Client: The target is the RNA polymerase sigma factor 70 region 4 type 2 domain-containing protein from Eubacteriales Family XIII. Incertae Sedis.

Target sequence: MIEEEKYRDYKADHERRIAKAFSELSVSQRDLLKALYEDGMSKQEYADAIGVSPSAISHRLETIRKKLKKVLR

Starting antibody Fv, each chain numbered sequentially: VH: QVQLVQSGAEVKKPGASVKVSCKASGYTYFFVAMNWMRQAPGQGLEWMGWIILFIGVTTYADKFQGRVTFTLDTSISTAYMELSRLRSDDTAVYYCARPLTMYDYYFDYWGQGTLVTVSS VL: DVVMTQSPLSLPVTLGQPASISCRSSQSLVSSRGKTDLHWYLQKPGQSPQLLIYLASNRASGVPDRFSGSGSGTDFTLKISRVEAEDVGVYYCMQSLALPLTFGQGTKLEIK

This is the structural model for those sequences.
Amino acid sequence: MIEEEKYRDYKADHERRIAKAFSELSVSQRDLLKALYEDGMSKQEYADAIGVSPSAISHRLETIRKKLKKVLR
Amino acid sequence: QVQLVQSGAEVKKPGASVKVSCKASGYTYFFVAMNWMRQAPGQGLEWMGWIILFIGVTTYADKFQGRVTFTLDTSISTAYMELSRLRSDDTAVYYCARPLTMYDYYFDYWGQGTLVTVSS
Amino acid sequence: DVVMTQSPLSLPVTLGQPASISCRSSQSLVSSRGKTDLHWYLQKPGQSPQLLIYLASNRASGVPDRFSGSGSGTDFTLKISRVEAEDVGVYYCMQSLALPLTFGQGTKLEIK
Repeated sequence: MIEEEKYRDYKADHERRIAKAFSELSVSQRDLLKALYEDGMSKQEYADAIGVSPSAISHRLETIRKKLKKVLR
Repeated sequence: QVQLVQSGAEVKKPGASVKVSCKASGYTYFFVAMNWMRQAPGQGLEWMGWIILFIGVTTYADKFQGRVTFTLDTSISTAYMELSRLRSDDTAVYYCARPLTMYDYYFDYWGQGTLVTVSS
Repeated sequence: DVVMTQSPLSLPVTLGQPASISCRSSQSLVSSRGKTDLHWYLQKPGQSPQLLIYLASNRASGVPDRFSGSGSGTDFTLKISRVEAEDVGVYYCMQSLALPLTFGQGTKLEIK
């Protein structure tokens, strides 16, 4: 029996990287991503729901992206 | 509901590079892997690798490591595949494809394909 | 790499008759979570591949119930109970147990 466990673990590694990235975000940052990712809301719909402009949502997404790039280097 | 629209056909000479785009419409899904496959004329499908949407983490099949680069432009919901040092056996239709969720590894959505022809 | 082997490579079928396509993997596709990481796609003439069956036996959304998948371990079968004209194309199995993701060579189904 050949030990090929790292190839069989690629799903766990992929999911772990995502979970780590998600855990580095604030509650509001996670809520934004969940709304867009899991709920399929548009930027406009989410902005309306929390009382901000769509451009504010775009700025928050860029902040999140920059943070995740530092975490995932 | 999700549509993947790819850039148009390309004709290239050996040694050049090609960059194929894949624009997602309708959604801003994050953390899902965008996969790239190719299919030479009359041949089967070959997986080239993936890029995790939003975060940009890449995985390349060993065969393409060093020649292929995946990138994202999240402002226009577009993924890119660039293949360098082209040779005639890179002639193929190139596809982007993705699953529904980050936990799935089979592809519900496929782009229409982009023919890349490499000839001298 | 996990090698995926399909048979037959060419499958002429009479309209209304059953068809069966085999896919064999060079190693077991049963994951540590007990799922079987084997999927089937149909590529109709001039089109992109479309998902038919995922995780060995689950039909994708919109796929007619005349399509069924079975198998575990290394031997898998796609069955079409009654072939229709719209079923013409090339069928591919794909494994997602290990990287790189790999496809079978394809089975071209034609109406004779």

Consultant: All structures and binding outcomes here are computed predictions, not measurements.

Client: Does the heavy V32Y/light S96L variant bind more tightly than the start?

Consultant: No, far less tightly, by prediction. Heavy V32 originally grazes target Y37, and light S96 makes backbone hydrogen bonds with target Y10 and K11. The variant has no reliable pose to explain the loss. The start remains the baseline.

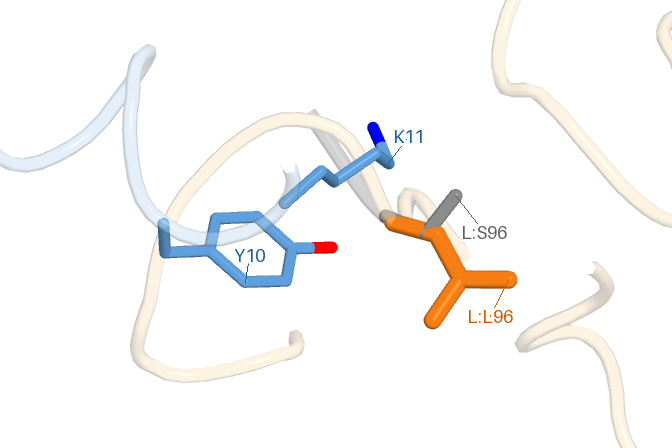
Light S96L on the earlier pose near target Y10 and K11, with the old side chain gray, the new orange and target residues blue. These views use one predicted model apiece and draw its polar contacts as dashes; the text goes by what most predictions agree on, which may be fewer bonds.

Client: Would heavy I55V/Y105F lose grip on the target?

Consultant: No, its predicted grip tightens, making it the baseline. Heavy V55 keeps isoleucine's contacts with target L68 and L72. Heavy F105, lacking the hydroxyl, gives up a hydrogen bond to target E15 but packs against H14 as well as Y10 and K11. Either replacement could be responsible.

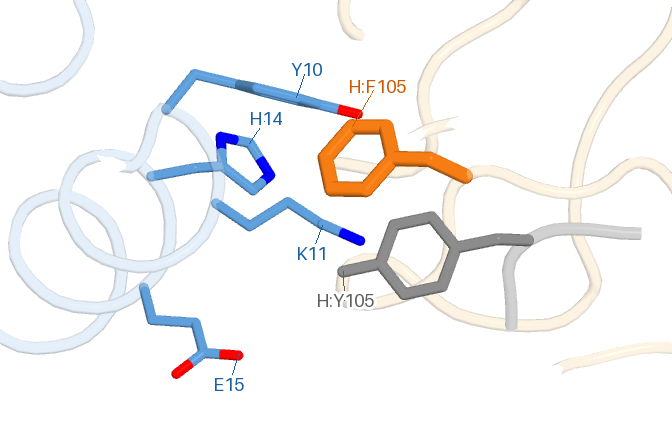
Heavy Y105F with target Y10, K11, H14 and E15.

Client: Does heavy F54I/light A98Y outperform that baseline?

Consultant: No, it is predicted to underperform badly. Heavy F54 lies against target L33, Y37, I64, R65 and L68, whereas isoleucine reaches only R65. Light Y98 meets target Y7, where alanine brushes Y10. The lost hydrophobic packing plausibly outweighs that addition.

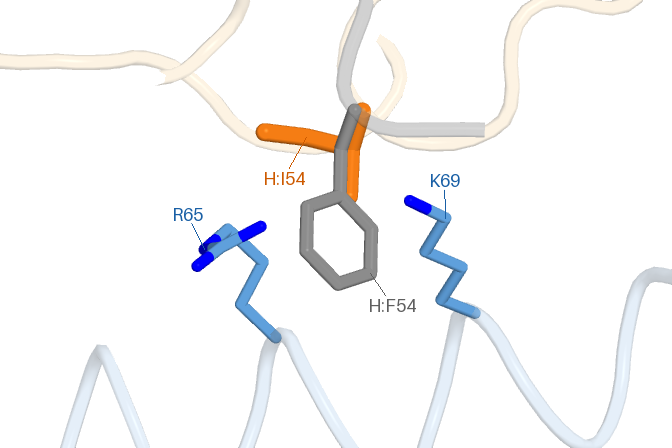
Heavy F54I near target R65 and K69, with the old binder laid onto the new pose.

Client: Does heavy F31Y/light L99V give better affinity?

Consultant: No, much poorer predicted affinity. In the baseline, heavy F31 sits among target I18, F22, L68 and L72, and light L99 touches target Y10. A hydroxyl may be unwelcome in that nonpolar cluster, but the variant cannot be placed with confidence.

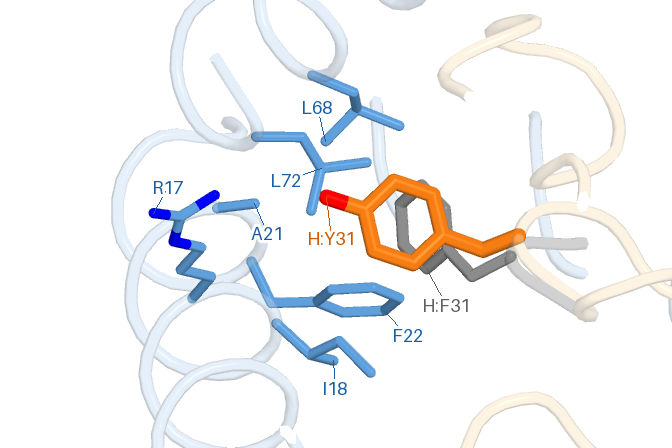
Heavy F31Y among target I18, F22, L68 and L72.

Client: How would you characterise light S31D?

Consultant: Essentially unchanged binding in the model, so the baseline stays. Serine skims target D9, while aspartate forms a salt bridge with target K11. That lysine already pairs with light D37, so another acid may add little.

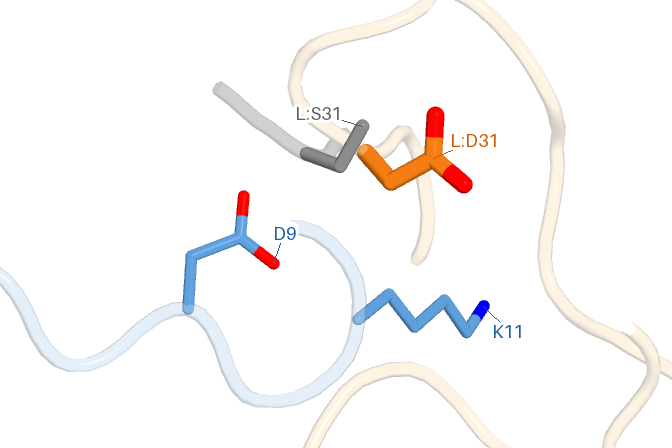
Light S31D beside target D9 and K11.

Client: What is the impact of heavy F54Y/light L99I?

Consultant: Predicted binding strength drops sharply. Heavy Y54 hydrogen-bonds to the backbone of target L61 and retains R65 and L68, but loses L33, Y37 and I64. Light I99 still touches target Y10. Satisfying the hydroxyl may pull the ring off its hydrophobic patch.

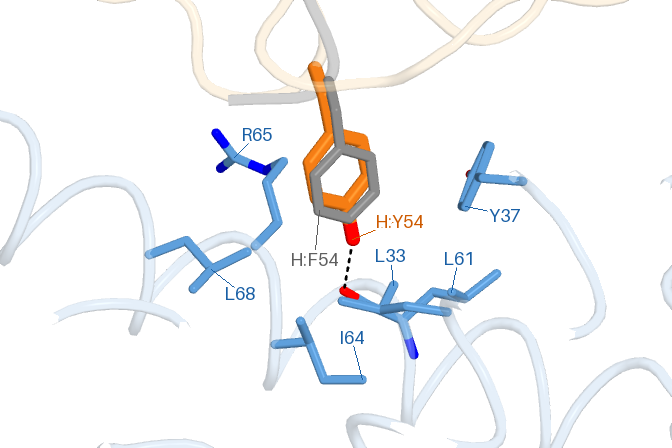
Heavy F54Y with target L33, Y37, L61, I64, R65 and L68.

Client: Does heavy F54I/F105E bind more tightly?

Consultant: No, it is expected to bind far less tightly. It removes the rings facing both the target's I64 patch and its Y10, K11 and H14. No dependable pose emerges, so the new contacts are unknown.

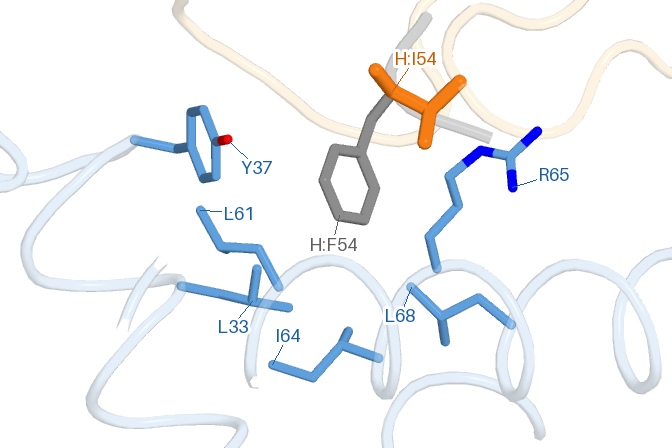
Heavy F54I with target L33, Y37, I64, R65 and L68.

Client: Would heavy F54P/light L99F lose grip?

Consultant: Yes, its modelled grip loosens greatly, and its placement is uncertain. Proline removes the broad packing of heavy F54 and constrains the loop, while light F99 adds bulk where leucine meets target Y10. Either could hurt.

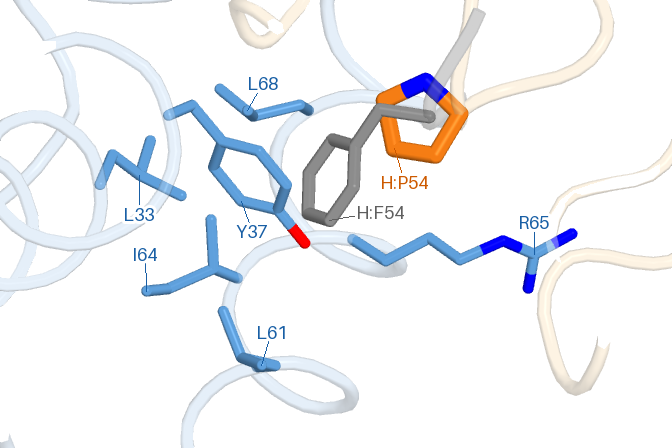
Heavy F54P with target L33, Y37, I64, R65 and L68.

Client: Does light S96G/L99Q outperform the baseline?

Consultant: No, it falls far short in the prediction. Light G96 loses serine's backbone hydrogen bonds with target Y10 and K11, perhaps because glycine loosens CDR-L3. Light Q99 still touches target Y10, but offers a more polar surface than leucine.

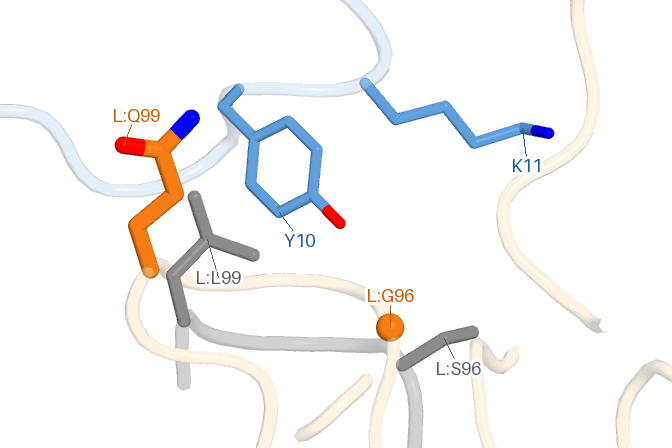
Light S96G/L99Q beside target Y10 and K11.

Client: Does heavy F105L/light S32G improve affinity?

Consultant: No, computed affinity is much poorer. Heavy L105 keeps target Y10 and K11 but misses H14, while light G32 still hydrogen-bonds to target D9, now through backbone. Light S96 also loses its backbone bonds, suggesting a disturbance that spreads to neighbouring loops.

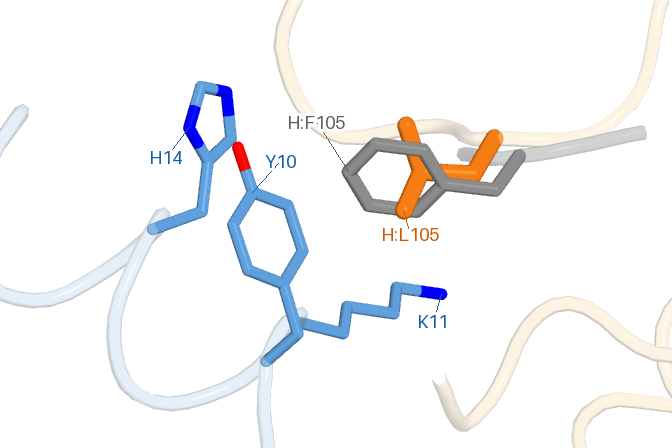
Heavy F105L with target Y10, K11 and H14.

Client: Characterise the outcome of heavy Y29L/light R33Y.

Consultant: Impaired binding is predicted. Heavy position 29 hardly reaches the target with either residue. Light Y33 trades arginine's salt bridge to target E15 for packing against A12, and that lost charge pair seems the likelier cause.

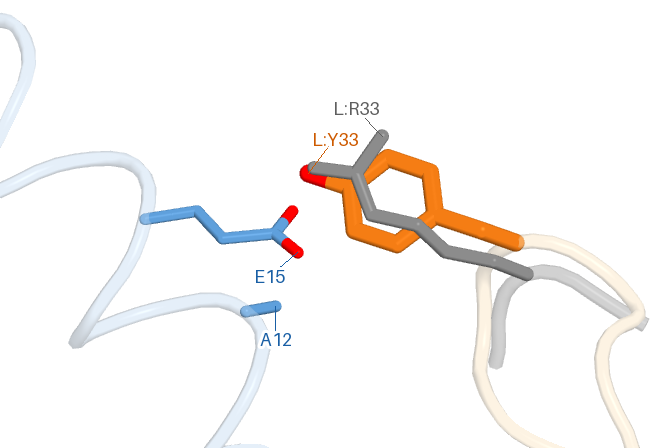
Light R33Y near target A12 and E15.

Client: What does heavy F105E/light S32H do to binding strength?

Consultant: It decreases in the model. Heavy E105 swaps the ring's packing for a salt bridge with target K11. Light H32 gives up serine's hydrogen bond to target D9, bonding to E15 and touching K11 and A12 instead. These new contacts apparently cannot make up for the ring.

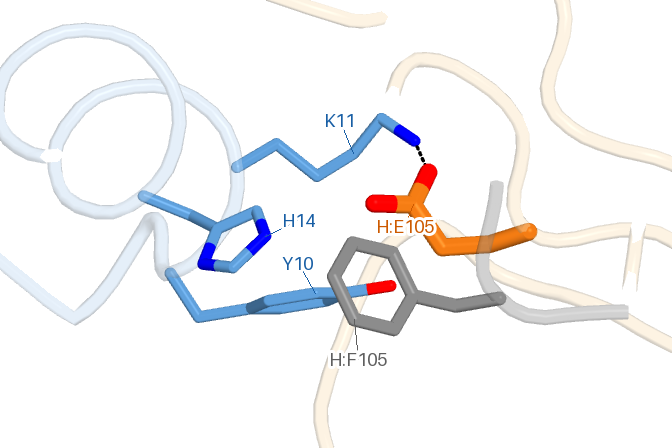
Heavy F105E with target Y10, K11 and H14.

Client: Does heavy F30I bind more tightly?

Consultant: Yes, more tightly by prediction, and it becomes the baseline. In CDR-H1, phenylalanine touches target F22, L33 and Y37, while isoleucine keeps only Y37. The contacts do not explain the gain.

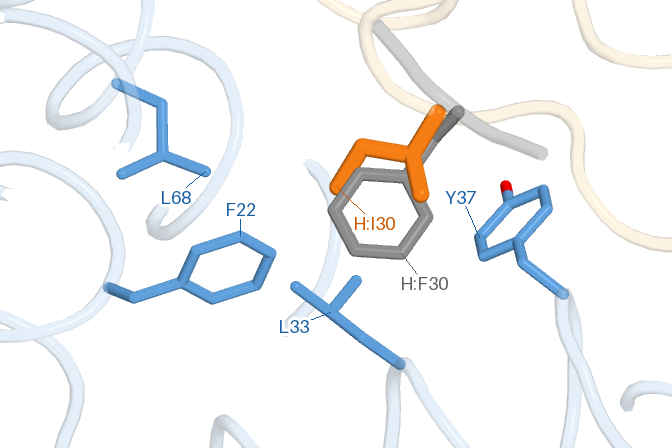
Heavy F30I with target F22, L33, Y37 and L68.

Client: Would heavy F31L/light S31D lose grip?

Consultant: No, its predicted grip tightens, and both replacements join the baseline. Heavy L31 keeps target F22, L68 and L72 while releasing I18. Light D31 just reaches target K11, where serine has no stable contact. Heavy Y27 also gains a hydrogen bond to the backbone of target E38. Light S31D alone is neutral on an earlier baseline, which points toward the leucine without proving it.

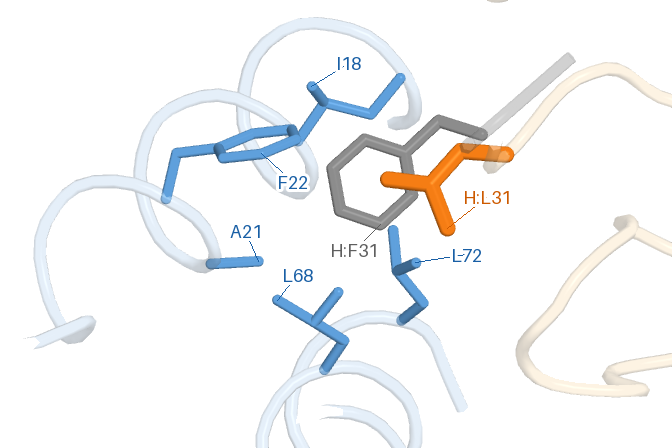
Heavy F31L among target I18, A21, F22, L68 and L72.

Client: Does heavy I30F outperform this baseline?

Consultant: No, they are predicted to perform alike, so isoleucine stays. Phenylalanine adds target F22 and L68 to the L33 and Y37 that isoleucine now touches. The earlier preference for isoleucine may depend on the neighbouring residue at heavy 31.

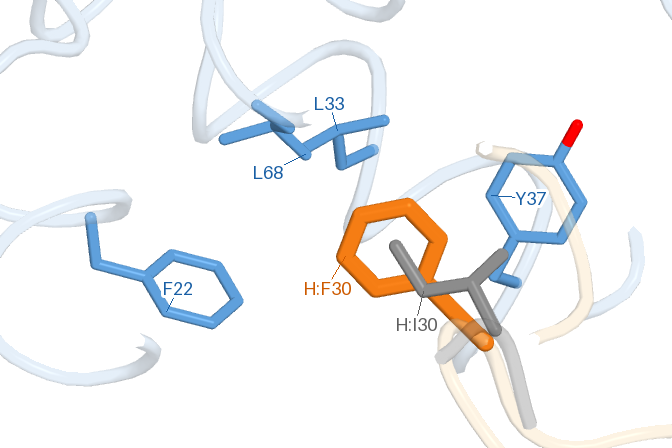
Heavy I30F with target F22, L33, Y37 and L68.

Client: Does light D37E give better affinity?

Consultant: No, about equal predicted affinity, and aspartate stays. Both acids form a salt bridge with target K11, and the longer glutamate also packs against it. Charge seems to matter more than length here.

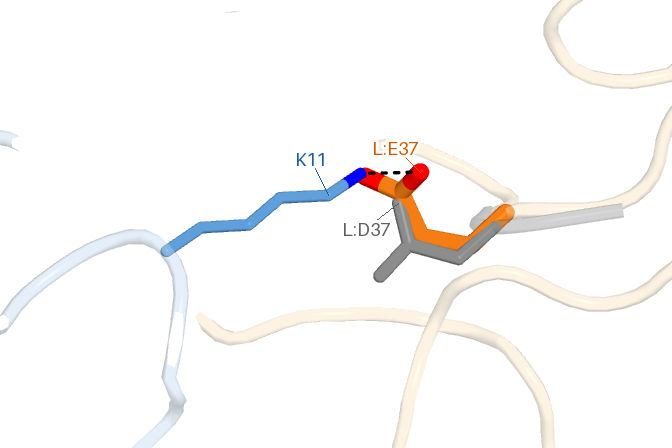
Light D37E beside target K11.

Client: What is the impact of heavy V57Y?

Consultant: Computed binding strength falls steeply. Tyrosine keeps valine's contacts with target K69, L72 and R73 and adds a hydrogen bond to the K69 backbone. Its bulk may strain CDR-H2, but the contacts leave the loss unexplained.

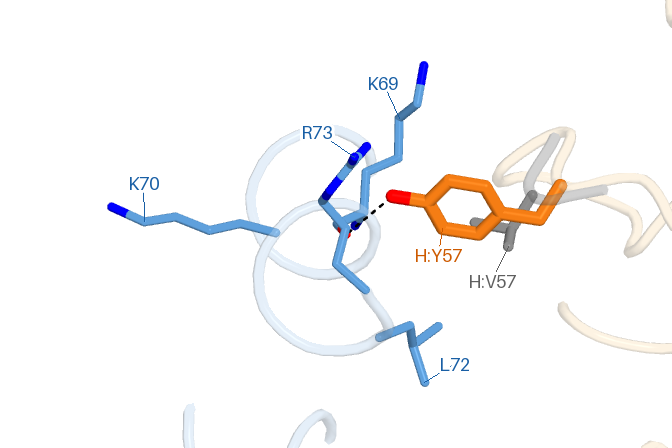
Heavy V57Y with target K69, K70, L72 and R73.

Client: Which variant ranks best overall?

Consultant: The one carrying heavy F30I/F31L/I55V/Y105F and light S31D. It is predicted to bind far better than the start, with a confidently modelled interface.

Its sequence: VH: QVQLVQSGAEVKKPGASVKVSCKASGYTYILVAMNWMRQAPGQGLEWMGWIILFVGVTTYADKFQGRVTFTLDTSISTAYMELSRLRSDDTAVYYCARPLTMYDFYFDYWGQGTLVTVSS VL: DVVMTQSPLSLPVTLGQPASISCRSSQSLVDSRGKTDLHWYLQKPGQSPQLLIYLASNRASGVPDRFSGSGSGTDFTLKISRVEAEDVGVYYCMQSLALPLTFGQGTKLEIK

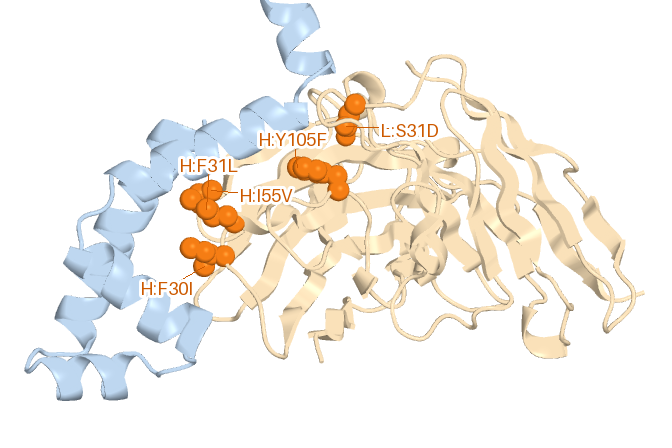
The final complex, target pale blue and binder pale orange, with side chains that differ from the start as orange spheres.

Client: What does this target want from a binder?

Consultant: The predictions favor hydrophobic packing on two helical surfaces. On one, heavy F54 lays a plain aromatic ring against target I64, R65 and L68. Around it, aliphatic heavy I30, L31, V55 and V57 cover target F22, L33, Y37, L68 and L72, although heavy 30 also accepts phenylalanine.

On the other, they favor heavy F105 against target Y10, K11 and H14, with light S96 supplying backbone hydrogen bonds and light L99 covering target Y10. Complementary charges sit alongside: light R33 for target E15, and either acid at light 37 for target K11.

They argue against tyrosine at heavy 57. Every variant that replaces heavy F54 or F105, replaces light R33, S96 or L99, or puts tyrosine at heavy 31 also fares worse, though each carries a second replacement that may share the blame. An extra hydrogen bond or salt bridge does not by itself promise better predicted binding.